# Interface edits in an antibody Fv against Veg protein

The target is Veg protein from the Terrabacteria group.

Target sequence: MIEKIKNNLKEHLGEEVKIVFNSGRNRVEEYNAIITQMYNFVFVVKLIDGVNETKSFTYSDILTQTVEIQYQQK

Starting Fv, numbered sequentially along each chain: VH: QVQLVESGPEMRKPGESLKISCKTSGYTFTDYSIAWVRQLPGKGLQWMGIIYTGSGRTRYHPSVQGHVTMSTDSSLTTAYLQWSSLKASDTGIYYCARPSDDEDNYLFWASWGQGTLVTVSS VL: DIQLTQSPDSLAVSLGERATINCKSSQSLSYGDDDKAFLAWYQHKSGQPPKLLFFWASIRASGVSDRFSGSGSGTDFTLTIDNLQAEDVALYYCQHALRGMYNFGQGTKLEIK

Here is the predicted structure of the unmutated complex.
């Protein structure tokens, strides 16, 4: 459910995660990012490691598996 | 009203075990993380770790990793900090803390326990 | 590991004057769209738990006097106390909350001159 997705992201605010974006055309993009902001329907990440740009995703993108968040422990 | 009430002062000898508690009330326990912060004699505040009460996930400062254990009991709305073998250098004041109710502040701690004095000496 | 260094370690300021406390981070704490910084300020008075003053570097916490202000971005942050009063005698700490760590600066002792 969306609420469980939001709760998991909230626990990792300010932490580094890997984002796997599946465009559905056999294209998979991976980003290392920090979760920086959460809004009612979207969350924002800042990409790290040479890109240094900001992306936003909806919580529905995780629900539909268009986006996968891999929570990493260091 | 959000409240965090810590257990009372403790006196121990090196090598003894100890478990202190942080009893919470006035909110849904599993919605907010609990952090532990200590102040050792002559030192400033030191973050020790954080426990995410919804998932049970923990993060420890490297200086206490393997030396302390954080846990919770959701039925008692209580967080715990525990040593299996205390050292004299553990003498200090131990605080529990939780983030504010402000929905834009999930990280920074607005509610604090009163502190537990732990004294470890021969 | 992100380290916070406060300056000065201690200061004495006359009543009614301005106190300025600095916090420098070893790495940038500004990662949001609006350069929101993962930094907070706390006041710690003897015999009391710490009190949150500012979060996101500049956002005032509830119950904090207008005499206090927080500013800065990137690696350099400032806490300012205007019209200093006796009740402001305390230790002051900055803290980051980035990369799963929540470390404090070493603290700054504020006294009345």
């Amino acid at each position: 459910m969306i609420e469980k997705i939001k709760n998991n992201l909230k626990e990792h605010l300010g932490e580094e995660v890997k984002i796997v974006f599946n465009s559905g055309r056999n294209r998979v993009e991976e980003y290392n990012a920090i979760i920086t902001q959460m809004y009612n329907f979207v969350f924002v990440v800042k990409l790290i490691d040479g890109v240094n740009e900001t992306k936003s995703f909806t919580y529905s993108d995780i629900l539909t598996q268009t986006v996968e968040i891999q929570y990493q422990q260091k | 009203q959000v409240q965090l009430v810590e257990s009372g002062p403790e006196m121990r000898k090196p090598g003894e075990s100890l478990k202190i508690s942080c009893k919470t009330s006035g909110y849904t326990f599993t919605d907010y993380s609990i952090a532990w912060v200590r102040q050792l004699p002559g030192k400033g505040l030191q973050w020790m770790g954080i426990i995410y009460t919804g998932s049970g996930r923990t993060r420890y400062h490297p200086s206490v990793q393997g030396h302390v254990t954080m846990s919770t009991d959701s039925s008692l709305t209580t967080a715990y900090l525990q040593w299996s073998s205390l050292k004299a250098s553990d003498t200090g004041i131990y605080y529990c803390a939780r983030p504010s109710d402000d929905e834009d502040n999930y990280l920074f701690w607005a509610s604090w326990g009163q502190g537990t004095l732990v004294t470890v000496s021969s | 590991d992100i380290q916070l260094t406060q300056s000065p370690d201690s200061l004495a300021v006359s009543l009614g004057e301005r106190a300025t406390i600095n916090c420098k981070s070893s790495q940038s704490l500004s990662y949001g769209d609006d350069d929101k910084a993962f930094l907070a300020w706390y006041q710690h008075k003897s015999g009391q738990p710490p009190k949150l003053l500012f979060f996101w570097a500049s956002i005032r916490a509830s119950g904090v006097s207008d005499r206090f202000s927080g500013s800065g971005s990137g690696t350099d942050f400032t806490l300012t106390i205007d019209n200093l009063q006796a009740e402001d005698v305390a230790l002051y700490y900055c803290q980051h909350a980035l990369r799963g760590m929540y470390n404090f600066g070493q603290g700054t002792k504020l006294e009345i001159k």

All structures and binding effects here are predicted by computation, not measured in a laboratory.

## Light L98N

Light L98 in CDR-L3 rests against target G14. With asparagine there, predicted binding drops. The variant has no reliable pose; a polar amide may suit this small loop surface less well than leucine.

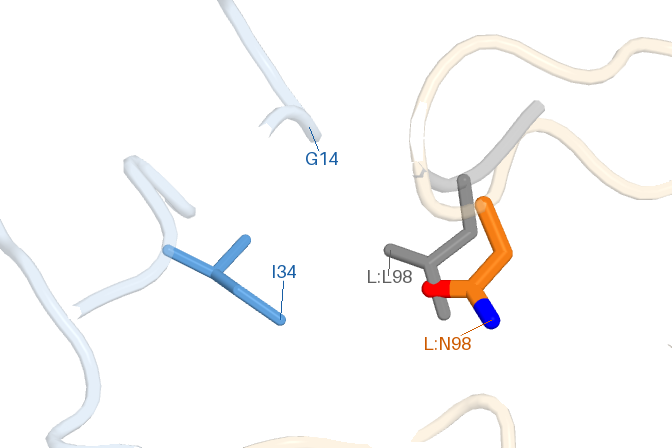
Light L98N near target G14 and I34, with the old side chain gray, the new orange and target residues blue. These views use one predicted model apiece and draw its polar contacts as dashes; the text follows the consensus of the predictions, so the two can differ.

## Heavy S55P and light D34P

Heavy S55 in CDR-H2 hydrogen-bonds to target E11, while light D34 in CDR-L1 grazes target Q37. The direction of predicted binding is steeply downward, and the pose becomes uncertain. Proline removes the serine hydroxyl and constrains both loops, so either edit could be responsible.

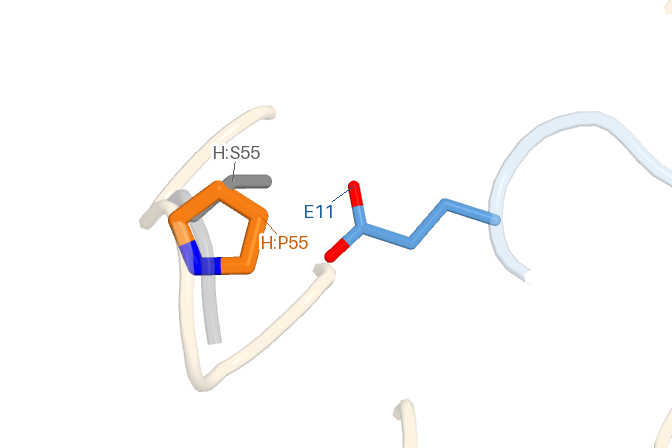
Heavy S55P overlaid on the parent pose beside target E11.

## Light F38N

Light F38 in CDR-L1 lies against target G14 and T36. The variant probably binds far more loosely than the parent sequence. No dependable pose emerges, suggesting that asparagine offers too little surface to pack here.

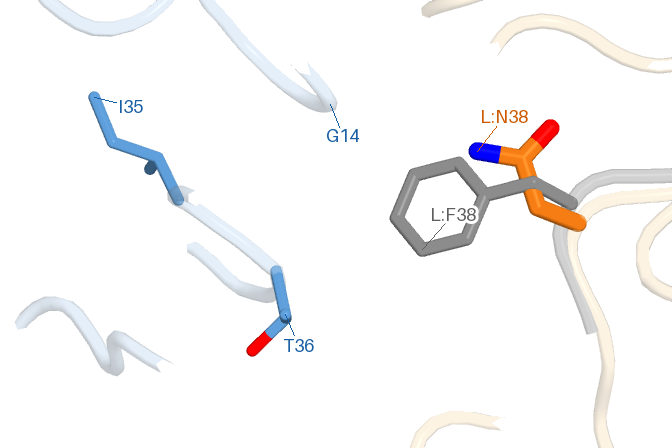
Light F38N overlaid on the parent pose near target G14, I35 and T36.

## Heavy Y52F and light Y31F

Heavy Y52 in CDR-H2 packs against target E11 and hydrogen-bonds to E15; light Y31 in CDR-L1 contacts target I34 and K46. Once both hydroxyls are removed, predicted affinity is higher.

Heavy F52 retains target E11 but loses the E15 bond, light F31 moves to target T36 and Q37, and heavy S55 adds a backbone hydrogen bond to target E11. The rings seem to matter more than their hydroxyls, though neither edit is isolated. Both enter the parent sequence.

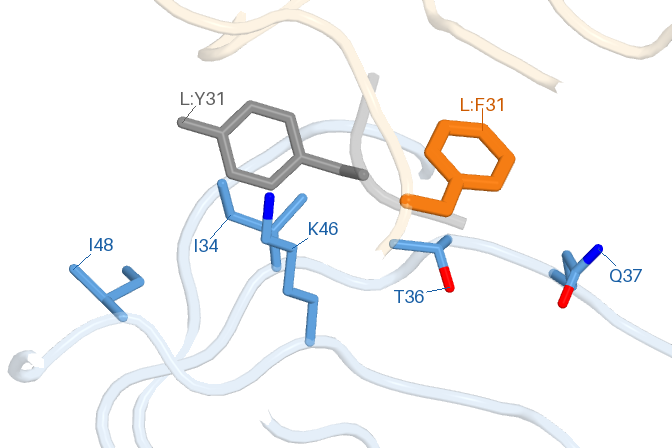
Light Y31F among target I34, T36, Q37, K46 and I48.

## Heavy S55D and Y106K

Heavy S55 bonds to target E11 through its side chain and backbone, and heavy Y106 in CDR-H3 covers target K10 and L13. The variant is predicted to bind far worse and has no settled pose. Each edit brings like charges together, aspartate by target E11 and lysine by target K10, so either may cause repulsion.

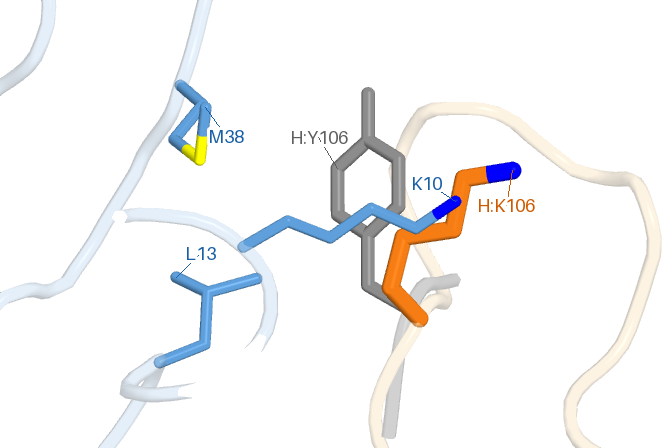
Heavy Y106K overlaid on the parent pose near target K10, L13 and M38.

## Heavy R57N and light S30W

Heavy R57 in CDR-H2 bonds to the target E11 backbone, contacts H12 and forms a salt bridge with E15. Light S30 in CDR-L1 only brushes target K46. With both edits, modelled binding falls sharply and the pose is unresolved. Asparagine lacks arginine's reach and charge, while tryptophan may crowd the interface edge.

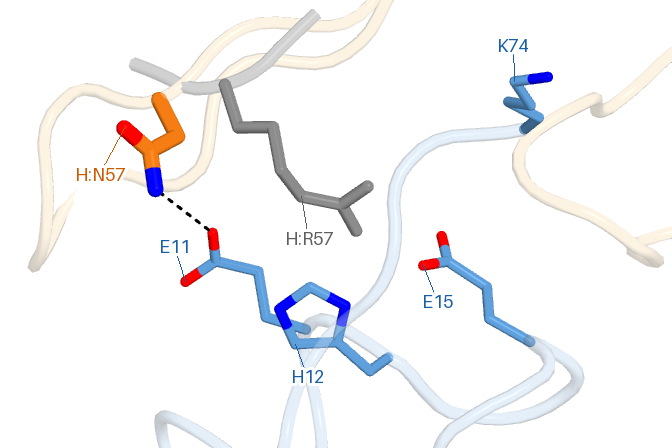
Heavy R57N near target E11, H12 and E15.

## Heavy S55D and light S30N

Aspartate again replaces the heavy serine bonded to target E11, now alongside an edit at light S30, next to target K46. The predicted trend in binding is strongly downward, with no reliable pose. Both S55D variants fare alike, consistent with repulsion from target E11, although each carries a second edit.

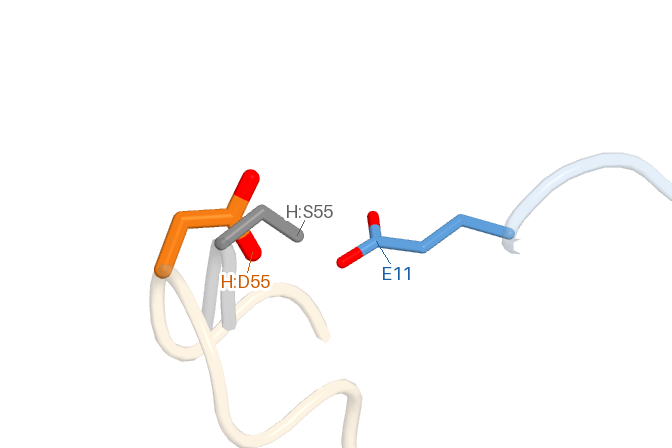
Heavy S55D overlaid on the parent pose beside target E11.

## Light G32I and R99I

Light G32 in CDR-L1 skims target K46. Light R99 in CDR-L3 makes a backbone-to-backbone hydrogen bond with target G14 and both packs and forms a salt bridge with E16. Binding is probably much looser than in the parent sequence, and the pose is uncertain. Isoleucine cannot preserve the salt bridge, and replacing glycine may also strain CDR-L1.

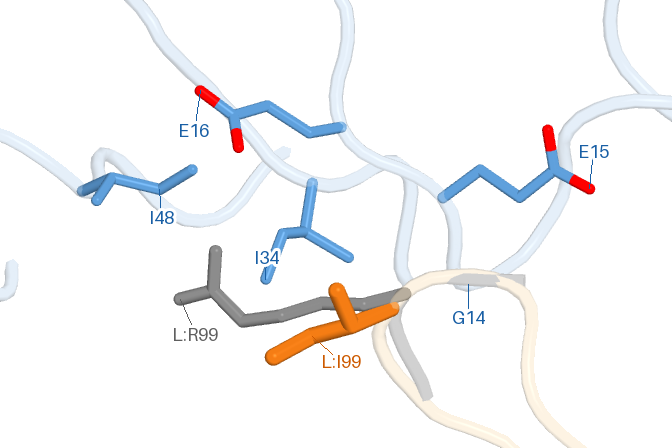
Light R99I near target G14, E15 and E16.

## Heavy F52I and light F38W

Heavy F52 sits against target E11, and light F38 against target G14 and T36. With both rings replaced, expected affinity is far lower. No pose is dependable; isoleucine may lose a flat packing face, or tryptophan may be too bulky.

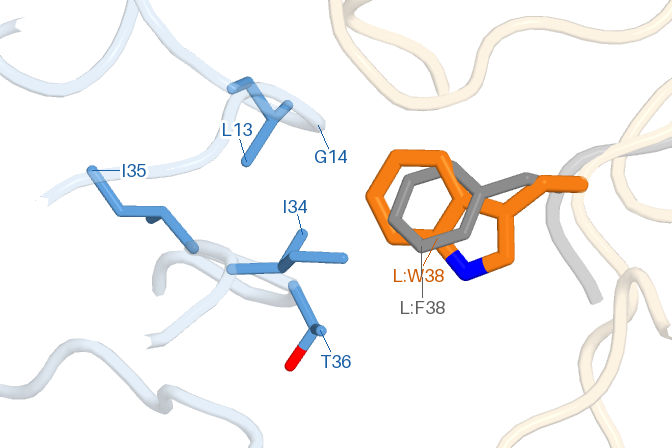
Light F38W near target G14, I34 and T36.

## Heavy R57L and light G32T

Heavy R57 engages target E11, H12 and E15, whereas light G32 scarcely reaches target K46. The variant's predicted binding is much worse, without a settled pose. Leucine, like asparagine, removes a positive charge from an acidic patch, but the glycine edit could also contribute.

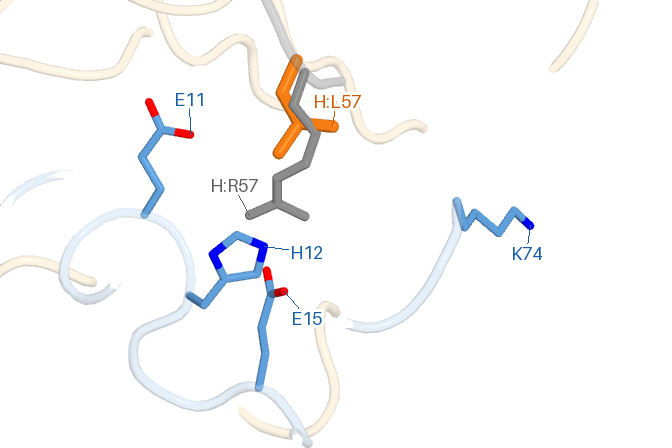
Heavy R57L overlaid on the parent pose near target E11, H12 and E15.

## Heavy D31Y

Heavy D31 in CDR-H1 hydrogen-bonds to target K10 through its own backbone. With tyrosine there, modelled binding holds steady. The bond persists, presumably because it needs no particular side chain. The parent sequence is unchanged.

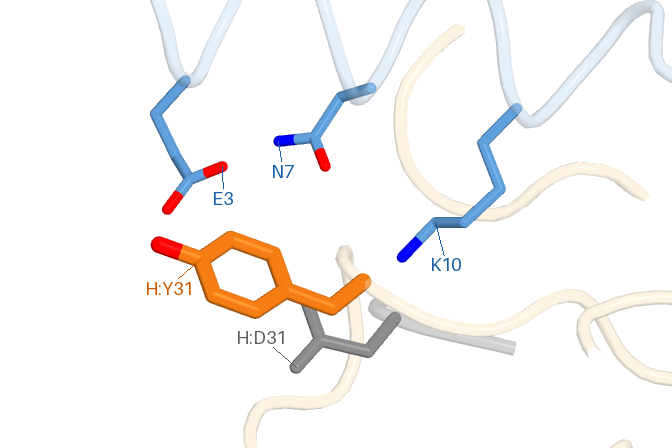
Heavy D31Y near target E3, N7 and K10.

## Heavy D31Y and D104G

The edit at heavy D31, whose backbone bonds to target K10, is now paired with one at heavy D104, a CDR-H3 residue with no consistent target contact. Predicted binding moves upward.

Heavy Y31 keeps its bond, and heavy G104 lightly touches target L13 and M38. Heavy R59 gains a salt bridge with target E15, while light L98 leaves target G14. Since D31Y alone is neutral, the gain points to D104G, by itself or in combination; glycine may let the loop approach these nonpolar residues. Both edits are carried forward.

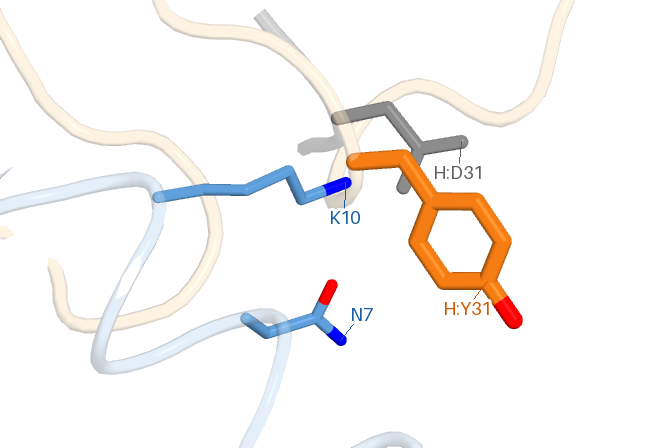
Heavy D31Y near target N7 and K10.

## Light G32S and F38H

Light G32 now grazes target K46, N52 and T54, and light F38 contacts target G14, I34 and T36. The variant's binding is probably indistinguishable from that of the parent sequence.

Light S32 hydrogen-bonds to target K46, and light H38 packs on target T36 and bonds to its backbone. However, light H38 lacks the other ring contacts, and light S30 loses a backbone bond to target K46. These and nearby packing changes appear to cancel. Neither edit is kept.

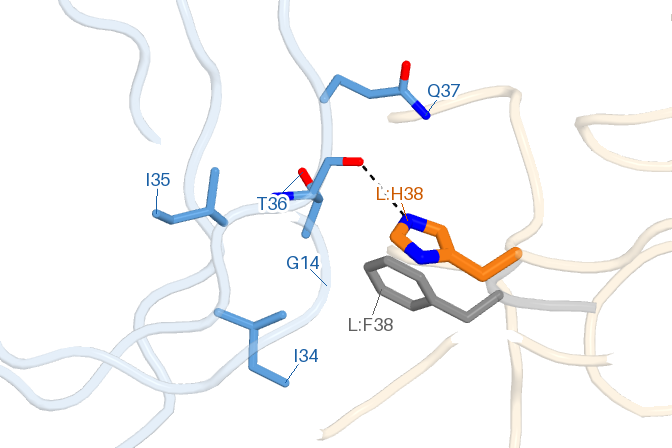
Light F38H near target G14, I34 and T36.

## Heavy F52I and R57L

In the current parent sequence, heavy F52 contacts target E11 and heavy R57 contacts target H12. Once both are edited, predicted affinity is far lower and the pose is unresolved. Losing a ring and a positive charge together may loosen CDR-H2 from the target's acidic helix end.

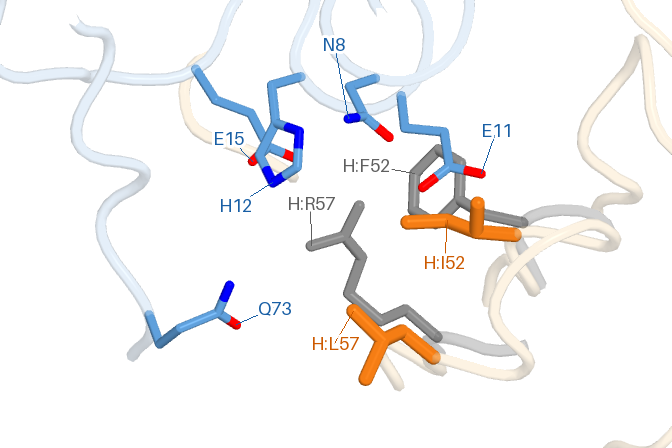
Heavy R57L and F52I overlaid on the parent pose near target E11, H12 and E15.

## Heavy F52I and Y106L

Heavy F52 lies on target E11, and heavy Y106 on target K10 and L13. The variant is predicted to bind much worse, with no trustworthy pose. Aliphatic side chains may cover this surface less well than rings, although F52I, never tested alone, could account for the whole loss.

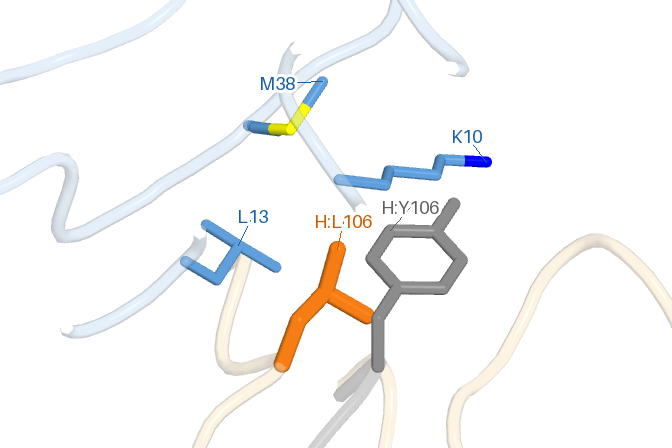
Heavy Y106L near target K10, L13 and M38.

## Light F38I

Light F38 spans target G14, I34 and T36. With isoleucine there, modelled binding rises.

Light I38 contacts only target T36, and the pose shifts. Heavy G104 gains a backbone-to-backbone bond with target M38, heavy Y31 reaches target E3, and heavy F52 reaches target K10. Backbone bonds from heavy S55 to target E11 and light S30 to target K46 disappear, as does light F31 packing on target T36. Isoleucine plausibly keeps packing that asparagine cannot, while making room for the shift. The edit is retained.

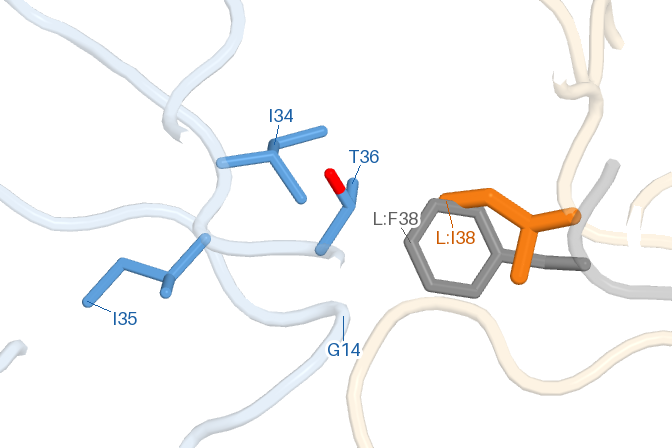
Light F38I near target G14, I34 and T36.

## Final design and target preferences

The best design combines heavy D31Y, Y52F and D104G with light Y31F and F38I. It is predicted to bind far better than the starting Fv, with a confidently modelled interface.

Final sequence: VH: QVQLVESGPEMRKPGESLKISCKTSGYTFTYYSIAWVRQLPGKGLQWMGIIFTGSGRTRYHPSVQGHVTMSTDSSLTTAYLQWSSLKASDTGIYYCARPSDDEGNYLFWASWGQGTLVTVSS VL: DIQLTQSPDSLAVSLGERATINCKSSQSLSFGDDDKAILAWYQHKSGQPPKLLFFWASIRASGVSDRFSGSGSGTDFTLTIDNLQAEDVALYYCQHALRGMYNFGQGTKLEIK

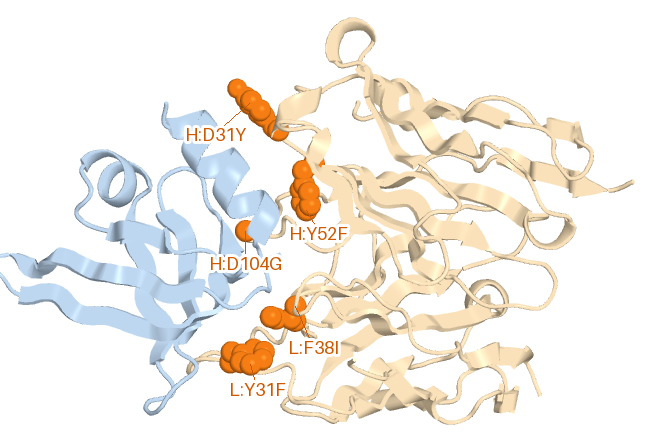
The final complex, with the target pale blue, the Fv pale orange and changed side chains as orange spheres.

Around target K10, E11 and M38, the predictions favor aromatic rings at heavy 52 and 106 and serine at heavy 55. They favor arginines at heavy 57, heavy 59 and light 99, which form salt bridges with target E11, E15 and E16, respectively. Glycine at heavy 104 suits a backbone approach to target M38.

On the target's strands, they favor phenylalanine at light 31 against I34 and K46, and a compact hydrophobic residue at light 38 against T36. Light D33 and D34 add polar contacts with target T54 and K46.

The predictions argue against asparagine at light 38 or 98. With less certainty, because the edits come in pairs, they also disfavor like charges beside target K10 or E11, prolines in the contact loops, tryptophan at light 30 or 38, and loss of the heavy-chain rings or interface arginines.